# Side-chain replacements in a nanobody against SdhE

A tryptophan near the end of the chain stood out in this largely helical site on SdhE, an FAD assembly factor from Rhodobacterales. All structures and binding effects described here were computed rather than measured, and they may be mistaken.

Target sequence: MHDEMRLRRLHMRAIRRGIKEMDLLLGHFAAARLSSLSPAELDGFETLLAENDHDIHAWATGAQAVPDAYAELMAQLLAHADGVKGSWV

Starting nanobody: QVQLVESGGGLVQAGDSLRLSCAASGRLDSIILLGWFRQAPGKERERVASIWTLSDYTDYADSVKGRFTISRDNAKRTLYLQMNTLKPEDTAVYYCAALDKNYRDYWGQGTQVTVSS

Structure prediction before any mutation:
Amino acid sequence: MHDEMRLRRLHMRAIRRGIKEMDLLLGHFAAARLSSLSPAELDGFETLLAENDHDIHAWATGAQAVPDAYAELMAQLLAHADGVKGSWV
Amino acid sequence: QVQLVESGGGLVQAGDSLRLSCAASGRLDSIILLGWFRQAPGKERERVASIWTLSDYTDYADSVKGRFTISRDNAKRTLYLQMNTLKPEDTAVYYCAALDKNYRDYWGQGTQVTVSS
């Protein structure tokens, strides 16, 4: 059971980026999935949010290889989103 | 499983205000993001405003910032769009939309807003 205040702060960090596609992708994942993540997965998500937005975007789109540290998390994130809903951007 | 019904559209003059309402029904417990969209004749549908249900954090298209306000009343299951200082270029069919936790979206039938100069 995760601290609700932590989850809300992580959601806010996820949706206040600079790239609208990333706001939707990370924000939706956070709102839908963070409460069900293991403590290790939650820590990994928090670490991912500290990365540069353009790097995360490049990993999510396949423009750059995903670092090993994020491989499983990125796979979960991308499977969850099933692509970007362009109309919502 | 989610039904959205817009109301409040009409014909107004430039400079006027309108408030759109969206009545939501069905399985609303899984809705994470709500929004207003619009489509002018011959143009692509565009996002006007959105609100995250977890935090009530809002975002707006640049063309409406400072003039439009999205809000909601959870008790009434209603989403609002307050549109102030309307311009002819705001003329469009306005749609209410919702995005659930499984990444599925739902759309209303639309309500026409016409702003005459």

Residues are numbered sequentially along each chain, without an antibody numbering scheme. Each candidate was made from the best design so far, called the baseline, and compared with it.

## L99→V

Binder L99, in the CDR3 loop, rested against target H28, K85 and that tryptophan, W88. Given L99→V, the candidate was expected to fall short of the baseline in binding. Valine reached only W88, while binder Y103 loosened its hold on target K85 and binder D105 lost a hydrogen bond to W88. Leucine's extra length probably helped fill this space, and it was retained.

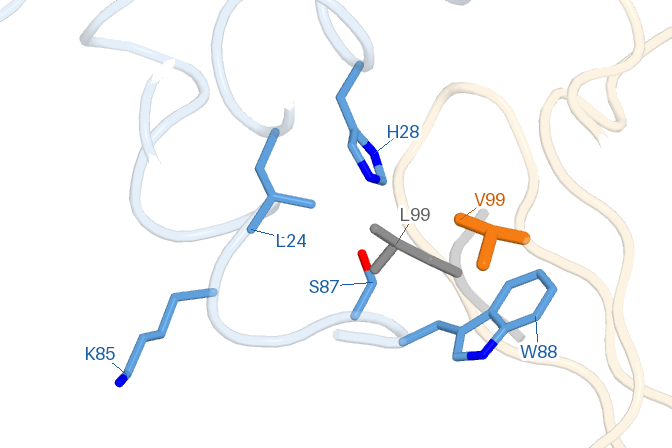
L99→V beside target H28, K85 and W88, with the old side chain gray, the new one orange and target residues blue. In every panel, a dashed line is a polar contact in that particular model; only those that persist from model to model count as bonds in the text.

## L54→R

In CDR2, binder L54 lay against target H11. Replacing it with arginine tended to worsen predicted binding greatly. The candidate could not be placed reliably on the target, so a poor fit for the long, charged side chain was only an inference.

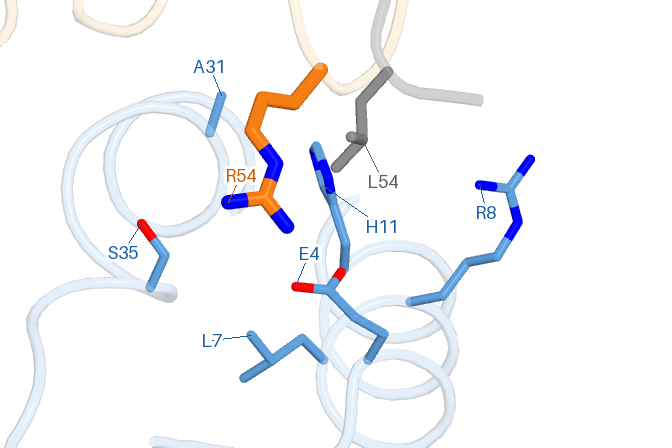
L54→R with target L7, R8 and H11.

## Y103→I

Binder Y103 in CDR3 touched target H28, A81 and K85 and hydrogen-bonded to the backbone of G83 and K85. For the Y103→I candidate, the computed strength of binding shrank. Isoleucine settled against target H80, G83, V84 and K85 without those bonds, and binder D105 lost its bond to target W88. Nonpolar contact alone seemed insufficient beside this stretch of backbone.

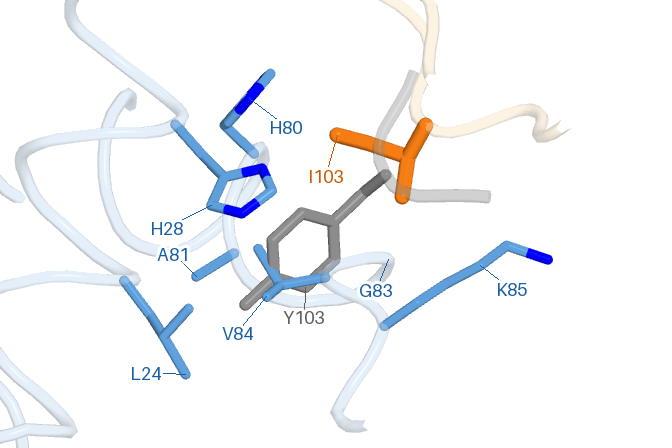
Y103→I with target H28, H80, G83, V84 and K85.

## L34→Y

Binder L34, in CDR1, only grazed target W88. The predicted verdict on L34→Y was improved binding, and this candidate became the baseline.

Tyrosine also hardly reached W88. Binder Y103 even lost contacts with target K85, and binder D105 its hydrogen bond to W88, so the contacts did not explain the gain. The larger side chain may have supported the nanobody's own loops.

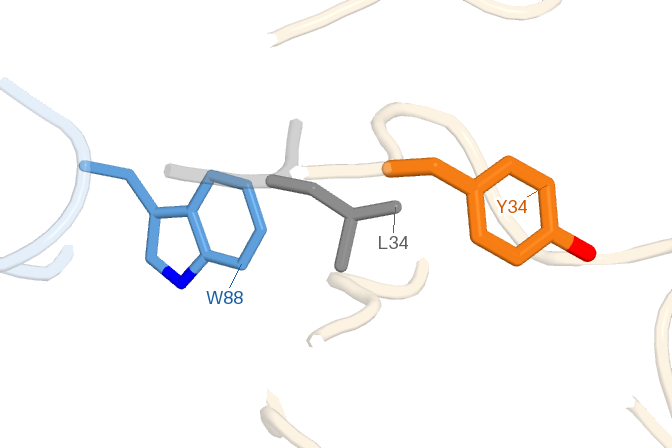
L34→Y with target W88.

## Y34→S

The new binder Y34, at the fringe of target W88, was next replaced with serine. The model said this weakened the interface, so tyrosine stayed. Serine was similarly marginal to W88, and binder Y103 came away from target H28. Tyrosine's advantage over both leucine and serine suggested that bulk here shaped the binding surface indirectly.

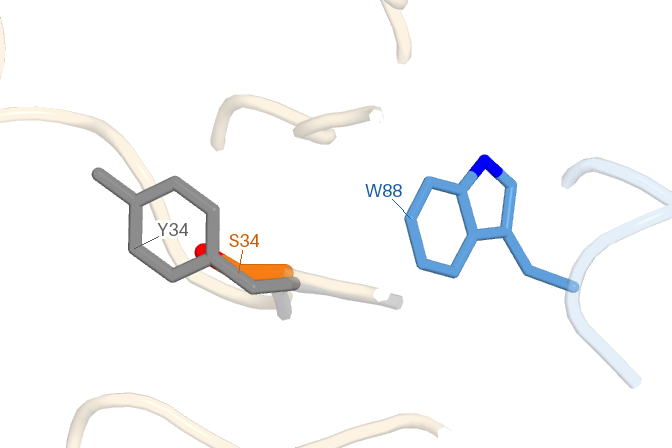
Y34→S with target W88.

## L33→N

Next door in CDR1, binder L33 sat against target W88. Given L33→N, the candidate was expected to surpass the baseline in binding, and it was carried forward. Asparagine kept the W88 contact, and no other contact changed to explain the gain. A compact polar group may have suited a partly exposed spot beside the ring.

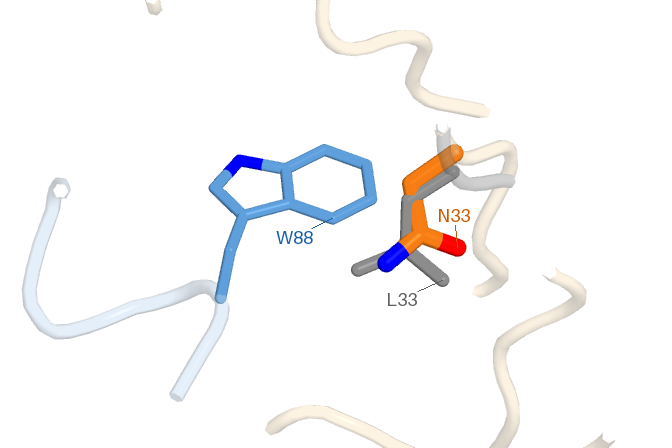
L33→N with target W88.

## L54→W

In this baseline, binder L54 nestled against target L7, R8 and H11. Tryptophan in its place tended to make modelled binding much worse. No trustworthy arrangement of the complex emerged, though the rigid double ring was plausibly too large for this face of the helix.

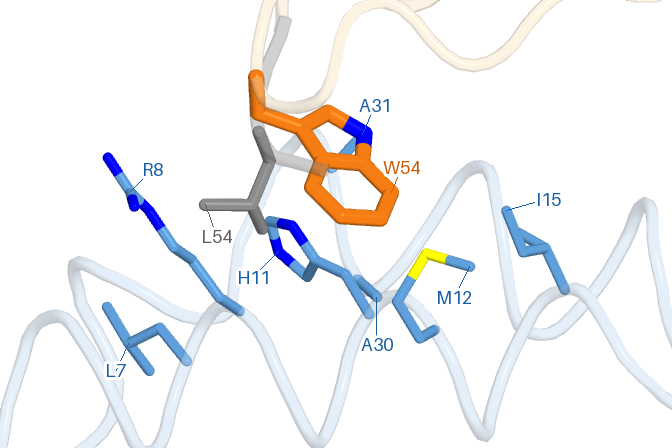
L54→W with target L7, R8, H11 and nearby residues.

## L54→Y

Tyrosine was then tried at binder L54, still facing target L7, R8 and H11. For this candidate, the predicted strength of binding shrank sharply. Its placement was again too uncertain to yield contacts, but the result suggested that even a single ring was hard to accommodate.

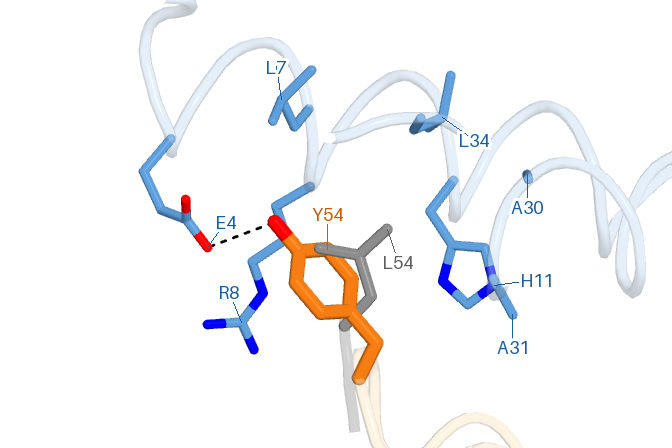
L54→Y with target L7, R8, H11 and L34.

## W52→K

Binder W52 in CDR2 spanned target H11, I15, H28 and A31. The model said W52→K severely weakened the interface, and it offered no dependable structure of the complex. A thin, charged lysine probably could not substitute for a broad ring lying across these helical residues.

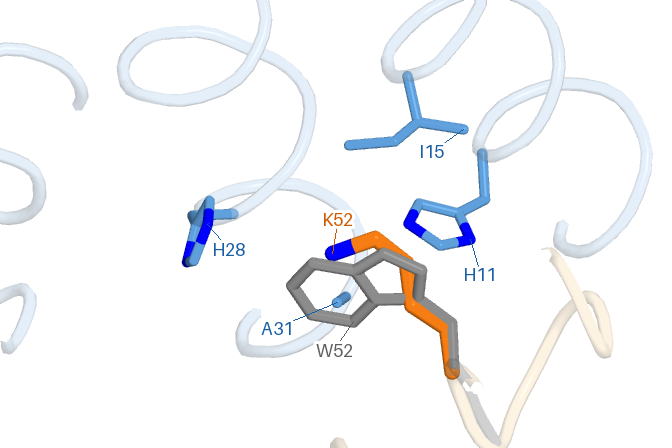
W52→K, overlaid on the earlier design's pose, with target H11, I15, H28 and A31.

## Y57→S

Further along CDR2, binder Y57 leaned on target M12, I15 and R16. Given Y57→S, the candidate was expected to roughly equal the baseline in binding, and it was not adopted. Serine scarcely reached those residues, while binder Y103 traded a hydrogen bond with target H28 for contact with A32. The ring at 57 apparently contributed little overall: a visible contact need not be an important one.

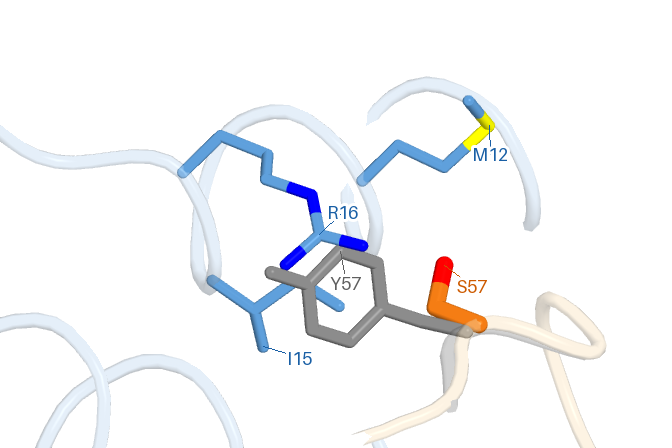
Y57→S with target M12, I15 and R16.

## A98→F

Binder A98 in CDR3 made only glancing contact with target W88. Putting phenylalanine there tended to worsen computed binding. The ring added no substantial contact with W88. Binder D105 regained its hydrogen bond to that residue, but binder Y103 lost its bond to target H28, hinting that the extra bulk disturbed the loop.

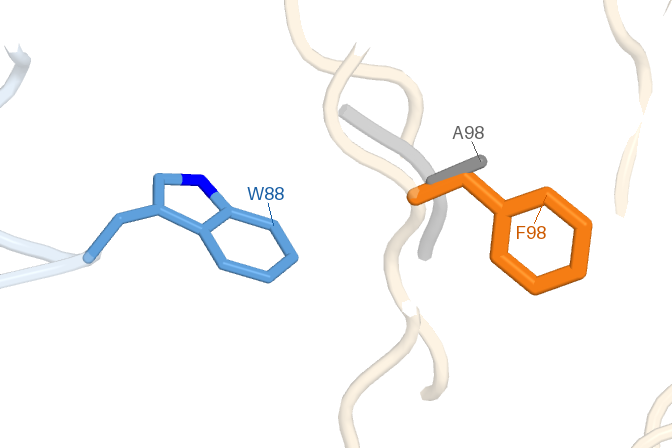
A98→F with target W88.

## W52→T

Binder W52, covering target H11, I15, H28 and A31, was now replaced with threonine. For this candidate, the expected strength of binding fell steeply.

Threonine touched only H11. Nearby, binder L54 left target L7, and binder S55 and D56 lost their respective backbone hydrogen bond and salt bridge to target R8. New contacts from binder R47 to target W88 and V89 did not compensate. Together with the lysine result, this suggested that the large ring anchored CDR2.

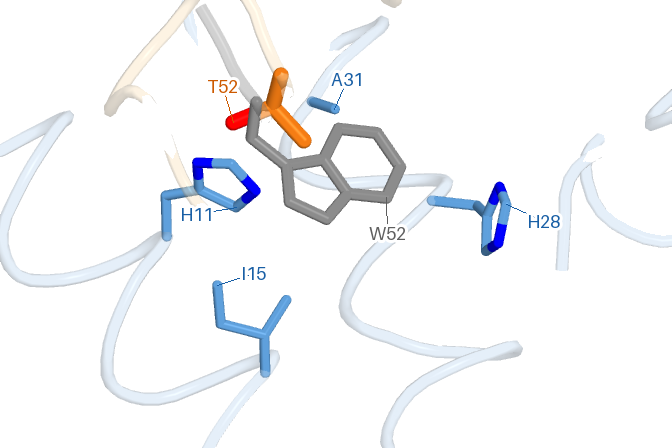
W52→T with target H11, I15, H28 and A31.

## Y103→H

By now, binder Y103 hydrogen-bonded to target H28 and lay against H28, H80 and V84. The predicted verdict on Y103→H was greatly improved binding, making this the new baseline.

Histidine fitted against target H80, G83 and V84 and hydrogen-bonded to the backbone of H80 and G83. Binder D105 also recovered its bond to target W88. Backbone groups near a helix end often lack partners, and the compact polar ring probably met them better than the longer tyrosine. Isoleucine's side chain had offered no such bonding.

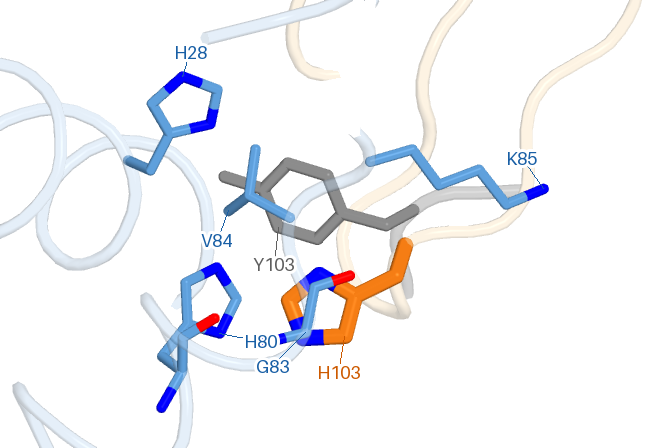
Y103→H with target H28, H80, G83 and V84.

## S55→T

Binder S55 in CDR2 touched target H11 and M12, with a hydrogen bond to H11 and a backbone hydrogen bond to R8. The model said S55→T left the interface about as strong as before, and serine was kept. Threonine contacted R8, H11 and M12 without those bonds, and binder D56 lost its salt bridge to R8. Added packing may have offset the polar losses.

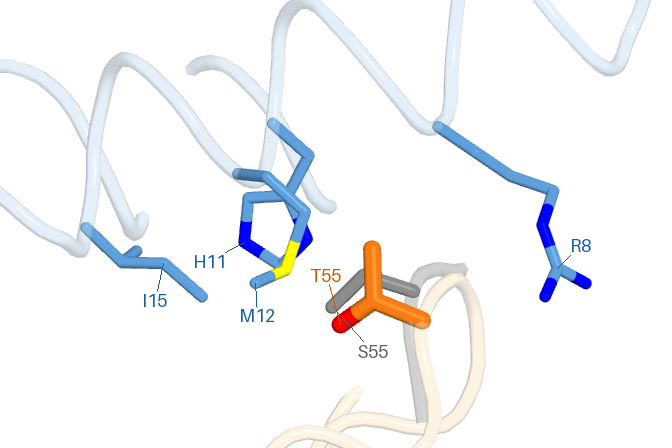
S55→T with target R8, H11 and M12.

## N33→F

Binder N33 still rested on target W88. Given N33→F, the candidate was expected to fall far short of the baseline in binding. Phenylalanine touched target H28 as well as W88, so lost contacts were not the explanation. Since asparagine had also beaten leucine, bulky nonpolar groups perhaps crowded this spot.

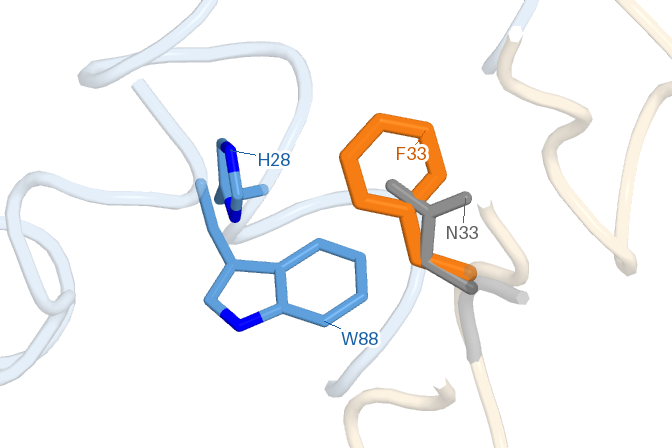
N33→F with target H28 and W88.

## L54→Y alongside H103

With H103 now in the binder, tyrosine was retried at L54, which still met target L7, R8 and H11. The replacement again tended to worsen predicted binding greatly. This time contacts could be read: tyrosine kept L7 and H11 but lost R8. Binder D56 also lost its salt bridge to R8, and binder S55 its packing against H11. Like arginine and tryptophan, tyrosine was probably too large for the space leucine occupied.

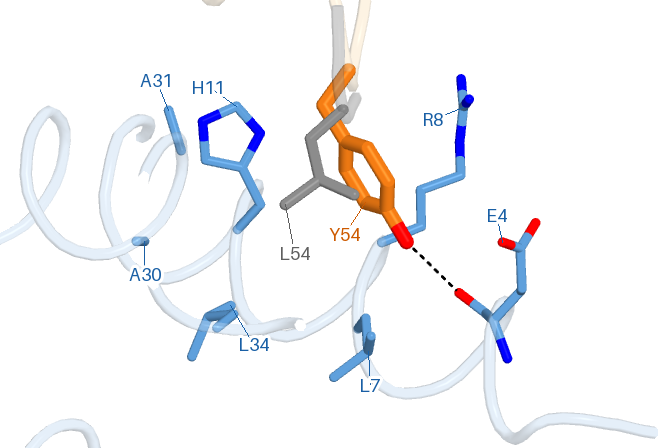
L54→Y with target E4, L7, R8 and H11.

## What the predictions favored

The best design carried L33→N, L34→Y and Y103→H. It was predicted to bind far better than the starting nanobody, and its interface was modelled with confidence.

Final nanobody: QVQLVESGGGLVQAGDSLRLSCAASGRLDSIINYGWFRQAPGKERERVASIWTLSDYTDYADSVKGRFTISRDNAKRTLYLQMNTLKPEDTAVYYCAALDKNHRDYWGQGTQVTVSS

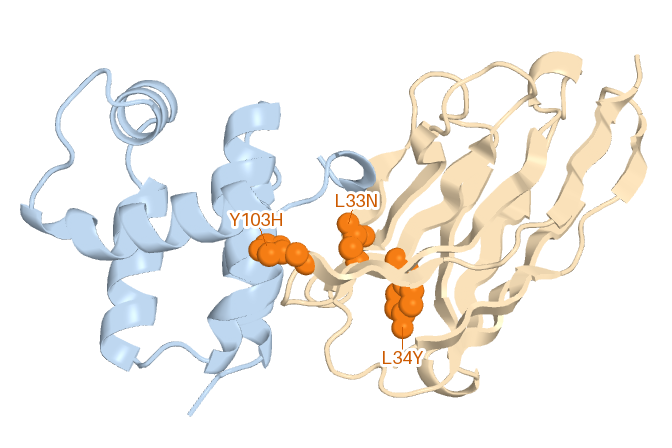
The final complex, with the target pale blue, the binder pale orange and the side chains from L33→N, L34→Y and Y103→H as orange spheres.

Against the helical surface around target H11, the predictions favored a broad aromatic ring at binder position 52 and a moderately sized nonpolar leucine at 54, with binder D56 pairing with target R8 alongside. Positions 55 and 57 tolerated the replacements tried.

Around target W88, they favored compact, polar asparagine at binder position 33 and leucine's reach at 99, with tyrosine at 34 perhaps helping indirectly. Binder F37, A97 and D105 also met W88 but were never varied. By the backbone of target H80 and G83, the preference was for a small hydrogen-bonding ring at binder position 103.

The changes to avoid, according to these predictions, were removing the ring at 52, shrinking 34 or 99, adding bulk at 33, 54 or 98, and making 103 purely nonpolar.